# Tuning an antibody against the YjdM C-terminal domain

Our target is Protein YjdM C-terminal domain-containing protein: MSDDIVRDSNGAALADGDSVTVIKDLKVKGTSETIKRGTLVKGIRLTGKPGEVECNTRQVKGLVLKTEFLKKA

Our starting antibody Fv, with heavy (HC) and light (LC) chains each numbered sequentially: VH: EVQLVQSGAEVKKPGSSVKVSCKASGGTFLGYAYSWVRQAPGQGLEWMGVIYAQTGSTNYAQKFQGRVTITADESTSTAYMELSSLRSEDTAVYYCARRQFFERAFDSWGQGTLVTVSS VL: NFMLTQPHSVSESPGKTVTISCTRSSGSVIKNFFQWYQQRPGSAPTTVIYENNKRPSGVPDRFSGSIDSSSNSASLTISGLKTEDEADYYCQSYRSSTYPLVFGGGTKLTVL

Structure prediction before any mutation:
Amino acid sequence: MSDDIVRDSNGAALADGDSVTVIKDLKVKGTSETIKRGTLVKGIRLTGKPGEVECNTRQVKGLVLKTEFLKKA
Amino acid sequence: EVQLVQSGAEVKKPGSSVKVSCKASGGTFLGYAYSWVRQAPGQGLEWMGVIYAQTGSTNYAQKFQGRVTITADESTSTAYMELSSLRSEDTAVYYCARRQFFERAFDSWGQGTLVTVSS
Amino acid sequence: NFMLTQPHSVSESPGKTVTISCTRSSGSVIKNFFQWYQQRPGSAPTTVIYENNKRPSGVPDRFSGSIDSSSNSASLTISGLKTEDEADYYCQSYRSSTYPLVFGGGTKLTVL
Repeated sequence: MSDDIVRDSNGAALADGDSVTVIKDLKVKGTSETIKRGTLVKGIRLTGKPGEVECNTRQVKGLVLKTEFLKKA
Repeated sequence: EVQLVQSGAEVKKPGSSVKVSCKASGGTFLGYAYSWVRQAPGQGLEWMGVIYAQTGSTNYAQKFQGRVTITADESTSTAYMELSSLRSEDTAVYYCARRQFFERAFDSWGQGTLVTVSS
Repeated sequence: NFMLTQPHSVSESPGKTVTISCTRSSGSVIKNFFQWYQQRPGSAPTTVIYENNKRPSGVPDRFSGSIDSSSNSASLTISGLKTEDEADYYCQSYRSSTYPLVFGGGTKLTVL
């Protein structure tokens, strides 16, 4: 629904194409990769469900991150 | 090549439940979102819901909310769809389809599972 | 909530071009991406167009997709029609950014 506002860890609204930073180390399940605190993630995509976004990072192509661990850049 | 292999056809009575499986071979199971799409005889495609294998997060079509449960089992690389309180209108072929996270194209579809609900 | 309306059937001769429309009933067609699926009888669907106008690997370039905001519709165009193109075609879009999915009612393409 268009009324589902996706918010970062601080309550800031997120939209398709936004950039965010990761606020803690995040282990990527099923890989050996860890997304380090402070990593900038560009070009996020909303999933239609509050609390998560899809993105690419340099380390992992195709990733889902919980917005409670993100801060709008 | 990635293949999605679904469980076999089922005949069910009204009021019962069905659980259809979708086993992924090839590729990394956790890198995908798995959708379930059904098609009643002679009718079009209808999206039921999705699971993000990596997180277990689900999103269900409003029509099926409360009757559908989609799960994933990493150890067997299998996604499941369970539909409860079956009615004759639930007679359909049930497909699983998957996409990588961030991508929009489904890159594979299962062969379909016919579920017939009859009294 | 919006619907996606497709013609029930279309037909055209081999070698010709056909366009299948997909009209969004409310809200702008440009707000959400469109995909197109081909389904031959007895088979699962396959993706022929994603993100409005992109082709997956292996889909011939005679398949193309477009968006027309004036008619509020997406279109699948198939040029150089072949008999193997005879199938049902579904458009698909989204109510939000990524989910839920919304399918059109489907169009039966007959190649005469």

All structures and binding effects here are model predictions, so experiments might tell a different story.

## 1. HC Y52→I and HC F102→P

Carrying HC Y52→I and HC F102→P, the binder is predicted to attach far less firmly. In the template, our best design so far, both rings lie against target E54, and the HC F102 backbone hydrogen-bonds to target R45 and E54. The mutant has no reliable pose. It lacks both rings, and proline cannot donate a backbone hydrogen bond, so either substitution could be responsible.

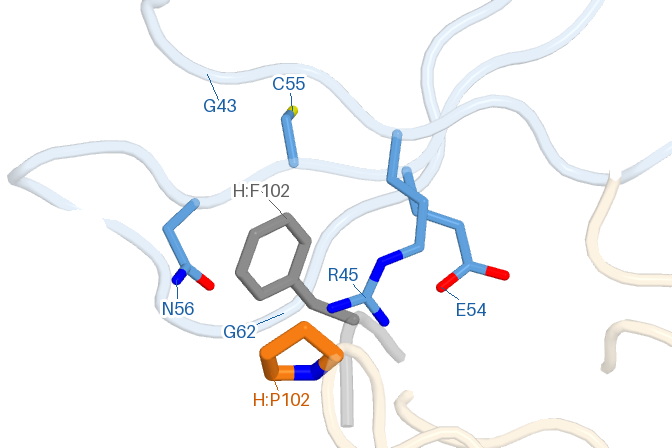
HC F102→P overlaid on the template's pose, old side chain gray and new orange, with target residues including R45, E54 and N56 in blue. Each close-up shows one of several predicted models, with close polar atoms joined by dashes; the text goes by what most predictions agree on, which may be fewer bonds.

## 2. HC N59→D and HC F102→D

Note that HC N59→D with HC F102→D greatly weakens predicted affinity. HC N59 only grazes the target, whereas HC F102 rests on target R45, E54, C55 and N56. The mutant cannot be placed with confidence, but exchanging a ring for an acid beside target E54 plausibly replaces packing with repulsion.

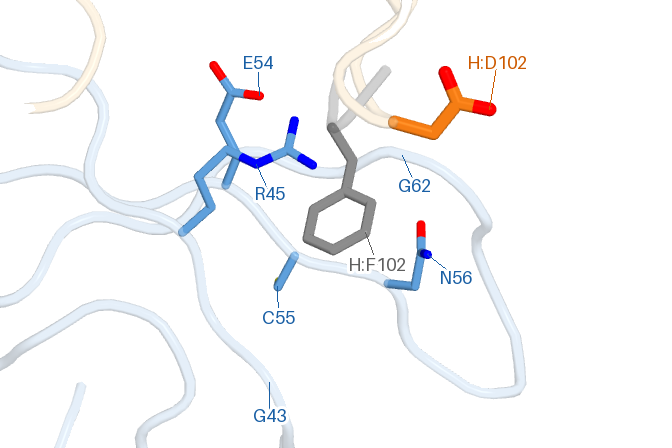
HC F102→D overlaid on the template's pose, near target R45, E54 and N56.

## 3. HC N59→Y and LC S97→N

Assuming the binder acquires HC N59→Y and LC S97→N, we expect a far less stable complex. LC S97, in CDR-L3, hydrogen-bonds to target D16 and the backbone of target L46. Asparagine may be too long for that spot, though we have no dependable pose to check.

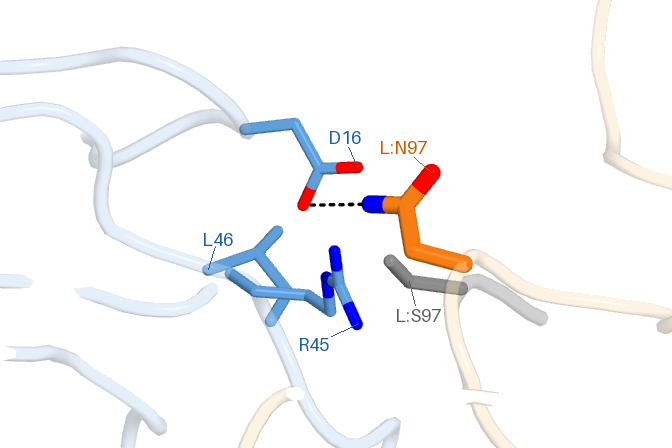
LC S97→N with target D16, R45 and L46.

## 4. HC L30→F and HC S57→V

The HC L30→F, HC S57→V mutant is predicted to be much less able to bind. In the template, HC L30 touches target K29, and HC S57 hydrogen-bonds to target K49 and E52. Valine has no hydroxyl for those bonds, but the new pose is uncertain and the bulkier phenylalanine could also matter.

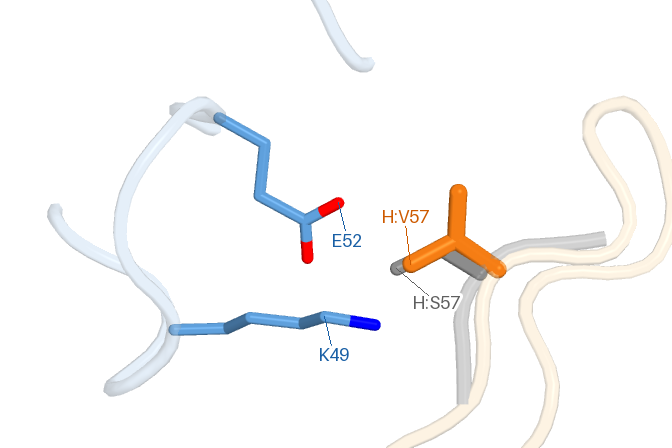
HC S57→V overlaid on the template's pose, near target K49 and E52.

## 5. HC L30→H and HC N59→Y

As a result of HC L30→H and HC N59→Y, predicted affinity is about unchanged, and we keep the template. Histidine lets go of target K29, while tyrosine settles against target G48 and K49 and bonds to the G48 backbone. Gains and losses may cancel. Since this tyrosine is tolerated, LC S97→N becomes the likelier culprit in mutant 3.

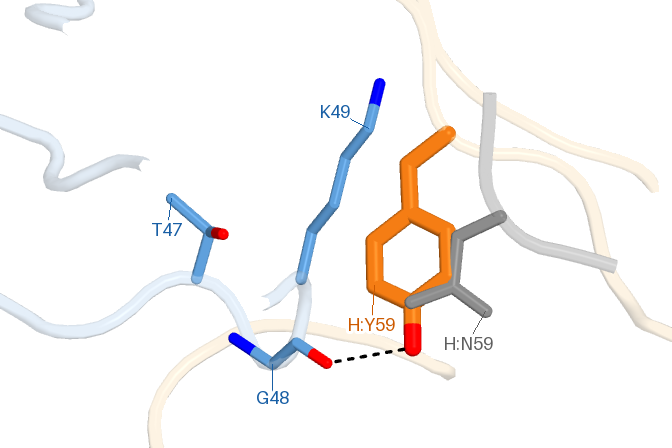
HC N59→Y with target T47, G48 and K49.

## 6. HC F102→T and LC T98→A

We evaluate HC F102→T with LC T98→A, and modelled binding is weaker than the template's. Threonine hydrogen-bonds to target N56 but gives up the ring's packing against target R45 and E54. Alanine loses the bond from LC T98 to the target L46 backbone. Either loss could explain the decline.

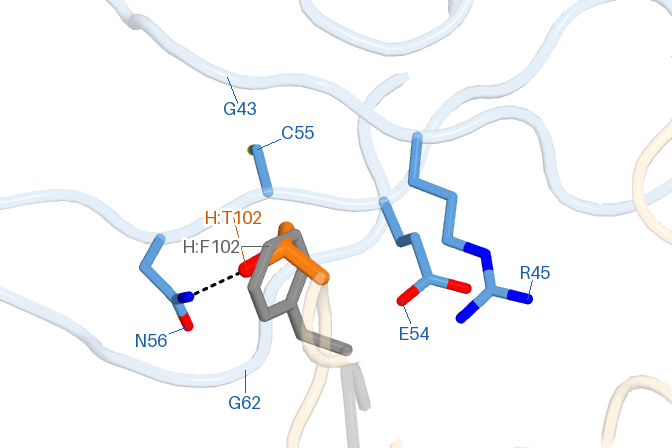
HC F102→T with target R45, E54, C55 and N56.

## 7. HC T55→V and HC F102→Y

Carrying HC T55→V and HC F102→Y, the binder is expected to attach more firmly, and this becomes our template. Valine keeps threonine's contact with target V64, offering a more hydrophobic partner. Tyrosine preserves phenylalanine's contacts and also reaches target G43, hydrogen-bonding to its backbone. Both look useful, and we cannot divide the credit.

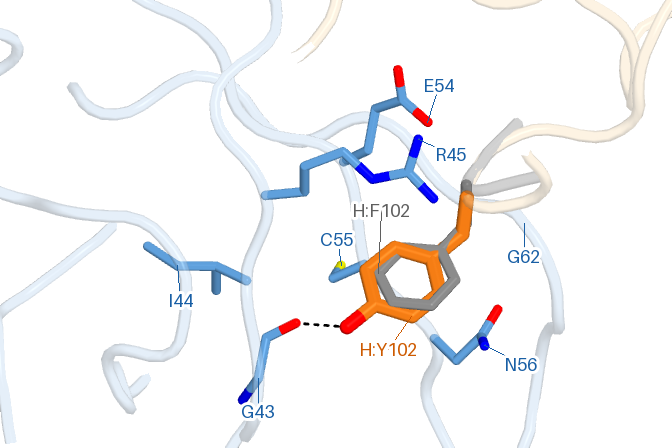
HC F102→Y with target G43, R45, E54 and N56.

## 8. HC Y52→A and LC Y99→R

Note that HC Y52→A with LC Y99→R sharply lowers computed affinity. No clear pose emerges. Alanine removes a CDR-H2 ring that covers target T47, E54 and V64 and hydrogen-bonds to E54. LC Y99 pairs backbone to backbone with target T47, which arginine might disturb indirectly.

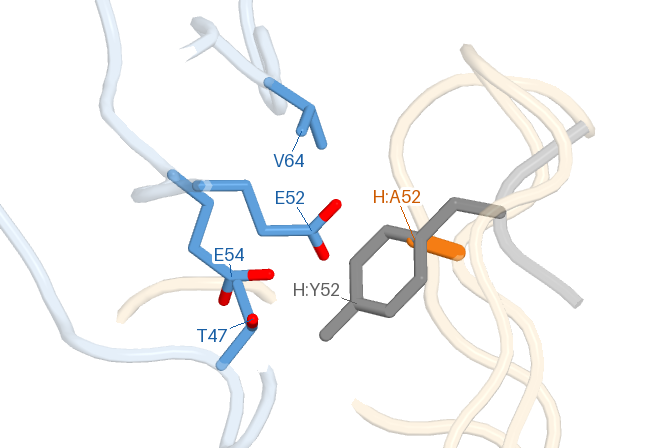
HC Y52→A with target T47, E52, E54 and V64.

## 9. HC R104→D and LC T98→Y

Assuming the binder acquires HC R104→D and LC T98→Y, the modelled complex is far less stable, with no trustworthy pose. HC R104 leans on target R45 despite their like charges, and a short aspartate may sacrifice that packing. Alternatively, tyrosine may crowd target L46 and T47, where LC T98 fits.

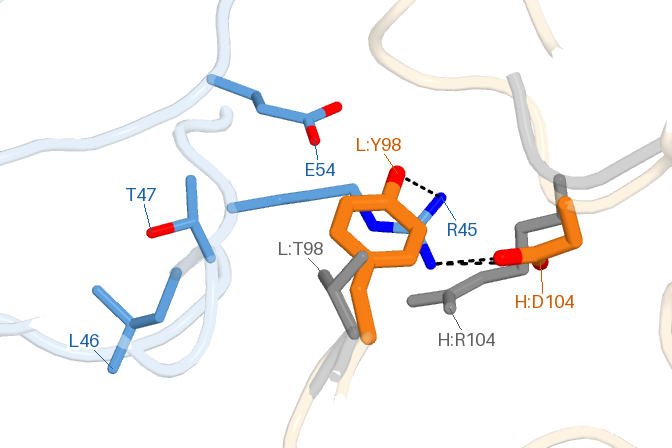
LC T98→Y and HC R104→D with target R45, L46, T47 and E54.

## 10. LC S96→R

The LC S96→R mutant is predicted to be less able to bind. Serine only brushes target G48, and arginine only brushes target L46. HC R104 even gains a salt bridge to target D16, so the contacts do not explain this loss.

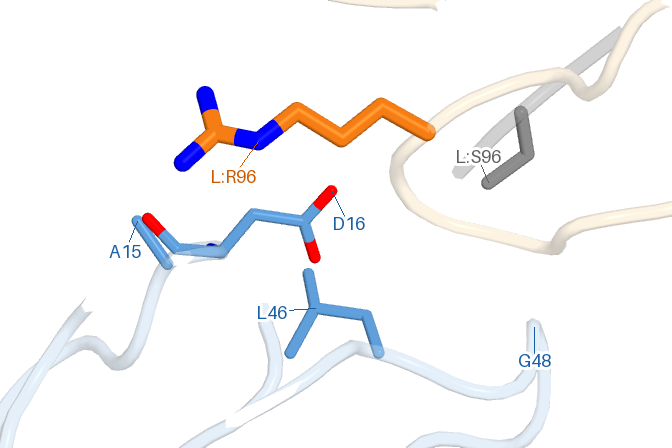
LC S96→R with target A15, D16, L46 and G48.

## 11. LC S97→L

As a result of LC S97→L, much predicted affinity is lost. The serine bonds to target D16 while nestling against target L46. The mutant's pose is unresolved, but leucine is larger and cannot make that bond. Together with mutant 3, this suggests a site for something small and polar.

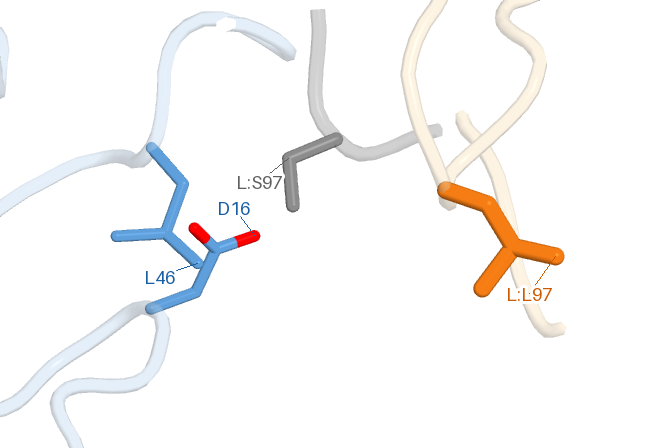
LC S97→L overlaid on the template's pose, near target D16 and L46.

## 12. HC L30→D

We evaluate HC L30→D, and modelled binding is stronger, so we carry it forward. Leucine's contact with target K29 disappears, HC Q54 takes it up, and the aspartate in CDR-H1 finds no steady partner. Longer-range attraction to that lysine is plausible, but the contacts alone do not explain the gain.

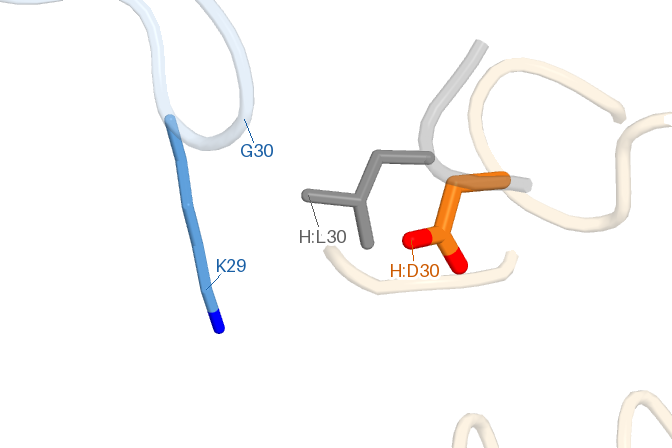
HC L30→D with target K29 and G30.

## 13. HC F101→L and HC Y102→G

Carrying HC F101→L and HC Y102→G, the binder is predicted to attach far less firmly, without a settled pose. In CDR-H3, HC F101 lies across target G62, L63 and V64, and leucine offers less surface there. Glycine removes the entire ring that reaches target G43 and may also loosen the loop.

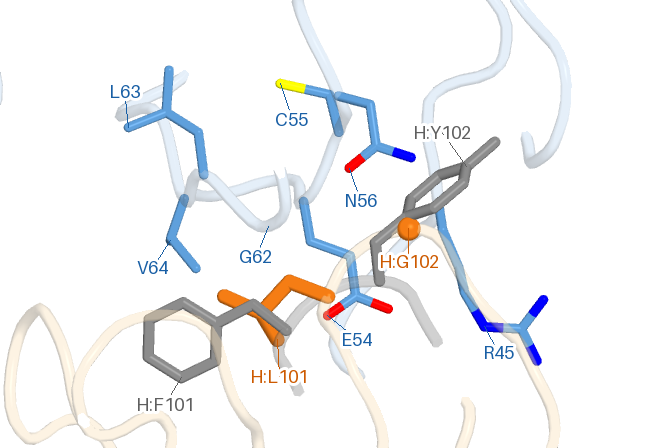
HC Y102→G and HC F101→L with target R45, E54, N56, G62 and V64.

## 14. HC D30→N

Note that HC D30→N greatly weakens predicted affinity. Neither residue touches the target steadily, though HC Q54 loses target K29. Their similar shapes point to charge, yet leucine and histidine are tolerated earlier, so the size of the drop remains unexplained.

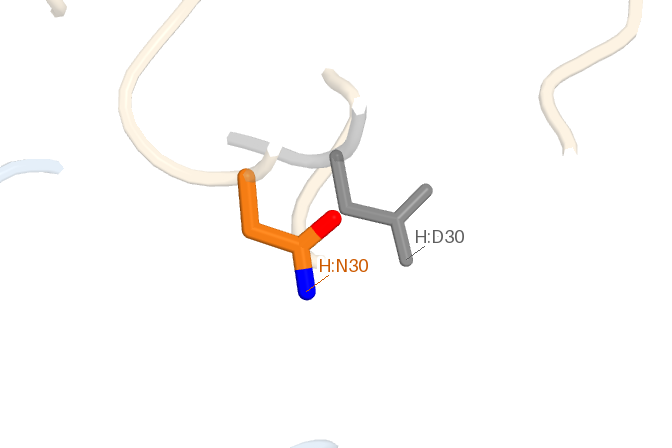
HC D30→N, with no target residue close enough to draw.

## 15. HC G31→Y and HC F101→L

Assuming the binder acquires HC G31→Y and HC F101→L, we expect a more stable complex, and both join the template. Tyrosine reaches target V60, which glycine leaves untouched, while leucine retains only target G62. HC D30 now forms a salt bridge with target K29, and HC Q54 engages target G62 and L63. The benefit may come from this joint rearrangement. Leucine's acceptance here also points to the glycine as the trouble in mutant 13.

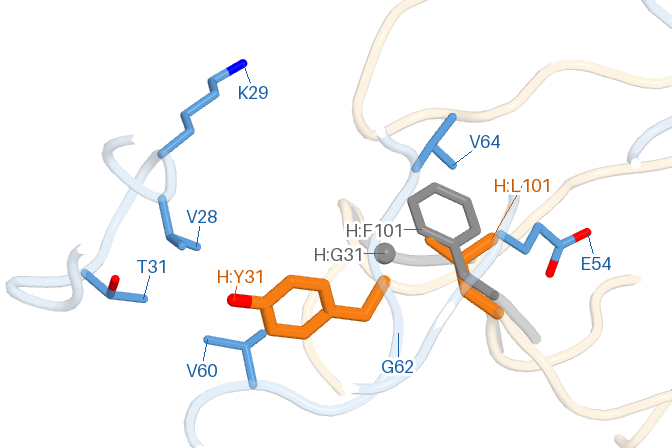
HC F101→L and HC G31→Y with target K29, V60, G62 and V64.

## 16. HC V55→L and HC L101→Y

The HC V55→L, HC L101→Y mutant is predicted to be far less able to bind. Both larger residues touch more: leucine adds target E52, and tyrosine adds target E54, L63 and V64. But HC Y31 loses target V60, and HC Q54 loses target G62 and L63. The extra bulk may displace more valuable neighbours.

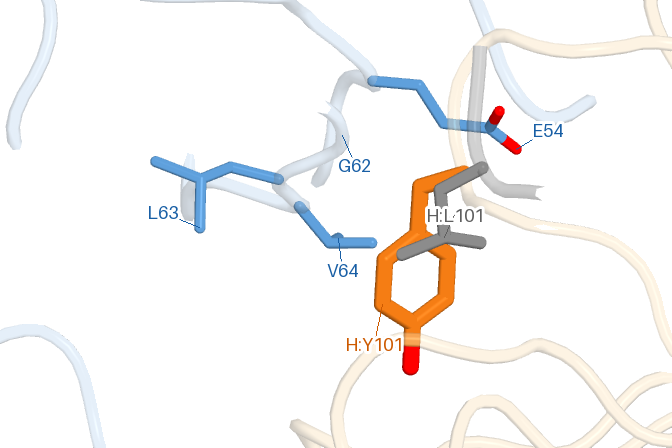
HC L101→Y with target E54, G62, L63 and V64.

## What this target wants

Our best design is mutant 15, predicted to bind far better than the start, with a confidently modelled interface. It carries HC L30→D, G31→Y, T55→V, F101→L and F102→Y, with LC unchanged.

Its sequence: VH: EVQLVQSGAEVKKPGSSVKVSCKASGGTFDYYAYSWVRQAPGQGLEWMGVIYAQVGSTNYAQKFQGRVTITADESTSTAYMELSSLRSEDTAVYYCARRQLYERAFDSWGQGTLVTVSS VL: NFMLTQPHSVSESPGKTVTISCTRSSGSVIKNFFQWYQQRPGSAPTTVIYENNKRPSGVPDRFSGSIDSSSNSASLTISGLKTEDEADYYCQSYRSSTYPLVFGGGTKLTVL

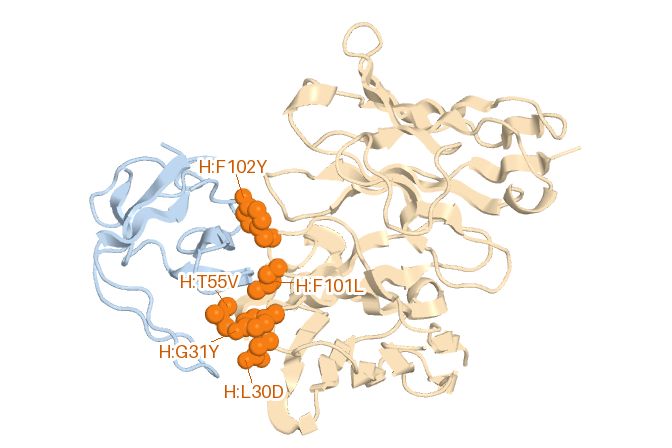
The final complex, target pale blue and binder pale orange, with side chains that differ from the start as orange spheres.

The predictions favor aromatic rings around target E54: HC Y52 bonds to it, and HC Y102 lies against it while reaching the target G43 backbone. HC R99, never varied, adds a salt bridge to target E54. They also favor small hydroxyl residues, most clearly LC S97 facing target D16, and more tentatively LC T98 at target L46 and HC S57 at target K49 and E52.

Near target K29, the preference is for an acid at HC position 30. Along target V60 to V64, it is for aromatic HC Y31 with moderately sized, hydrophobic HC V55 and HC L101, although each arrives as part of a pair.

The predictions argue against stripping the rings from HC positions 52 and 102, enlarging LC S96 or LC S97, neutralizing HC D30, or adding bulk at HC positions 55 and 101 together. A side chain that touches more of the target can still cost its neighbours their hold.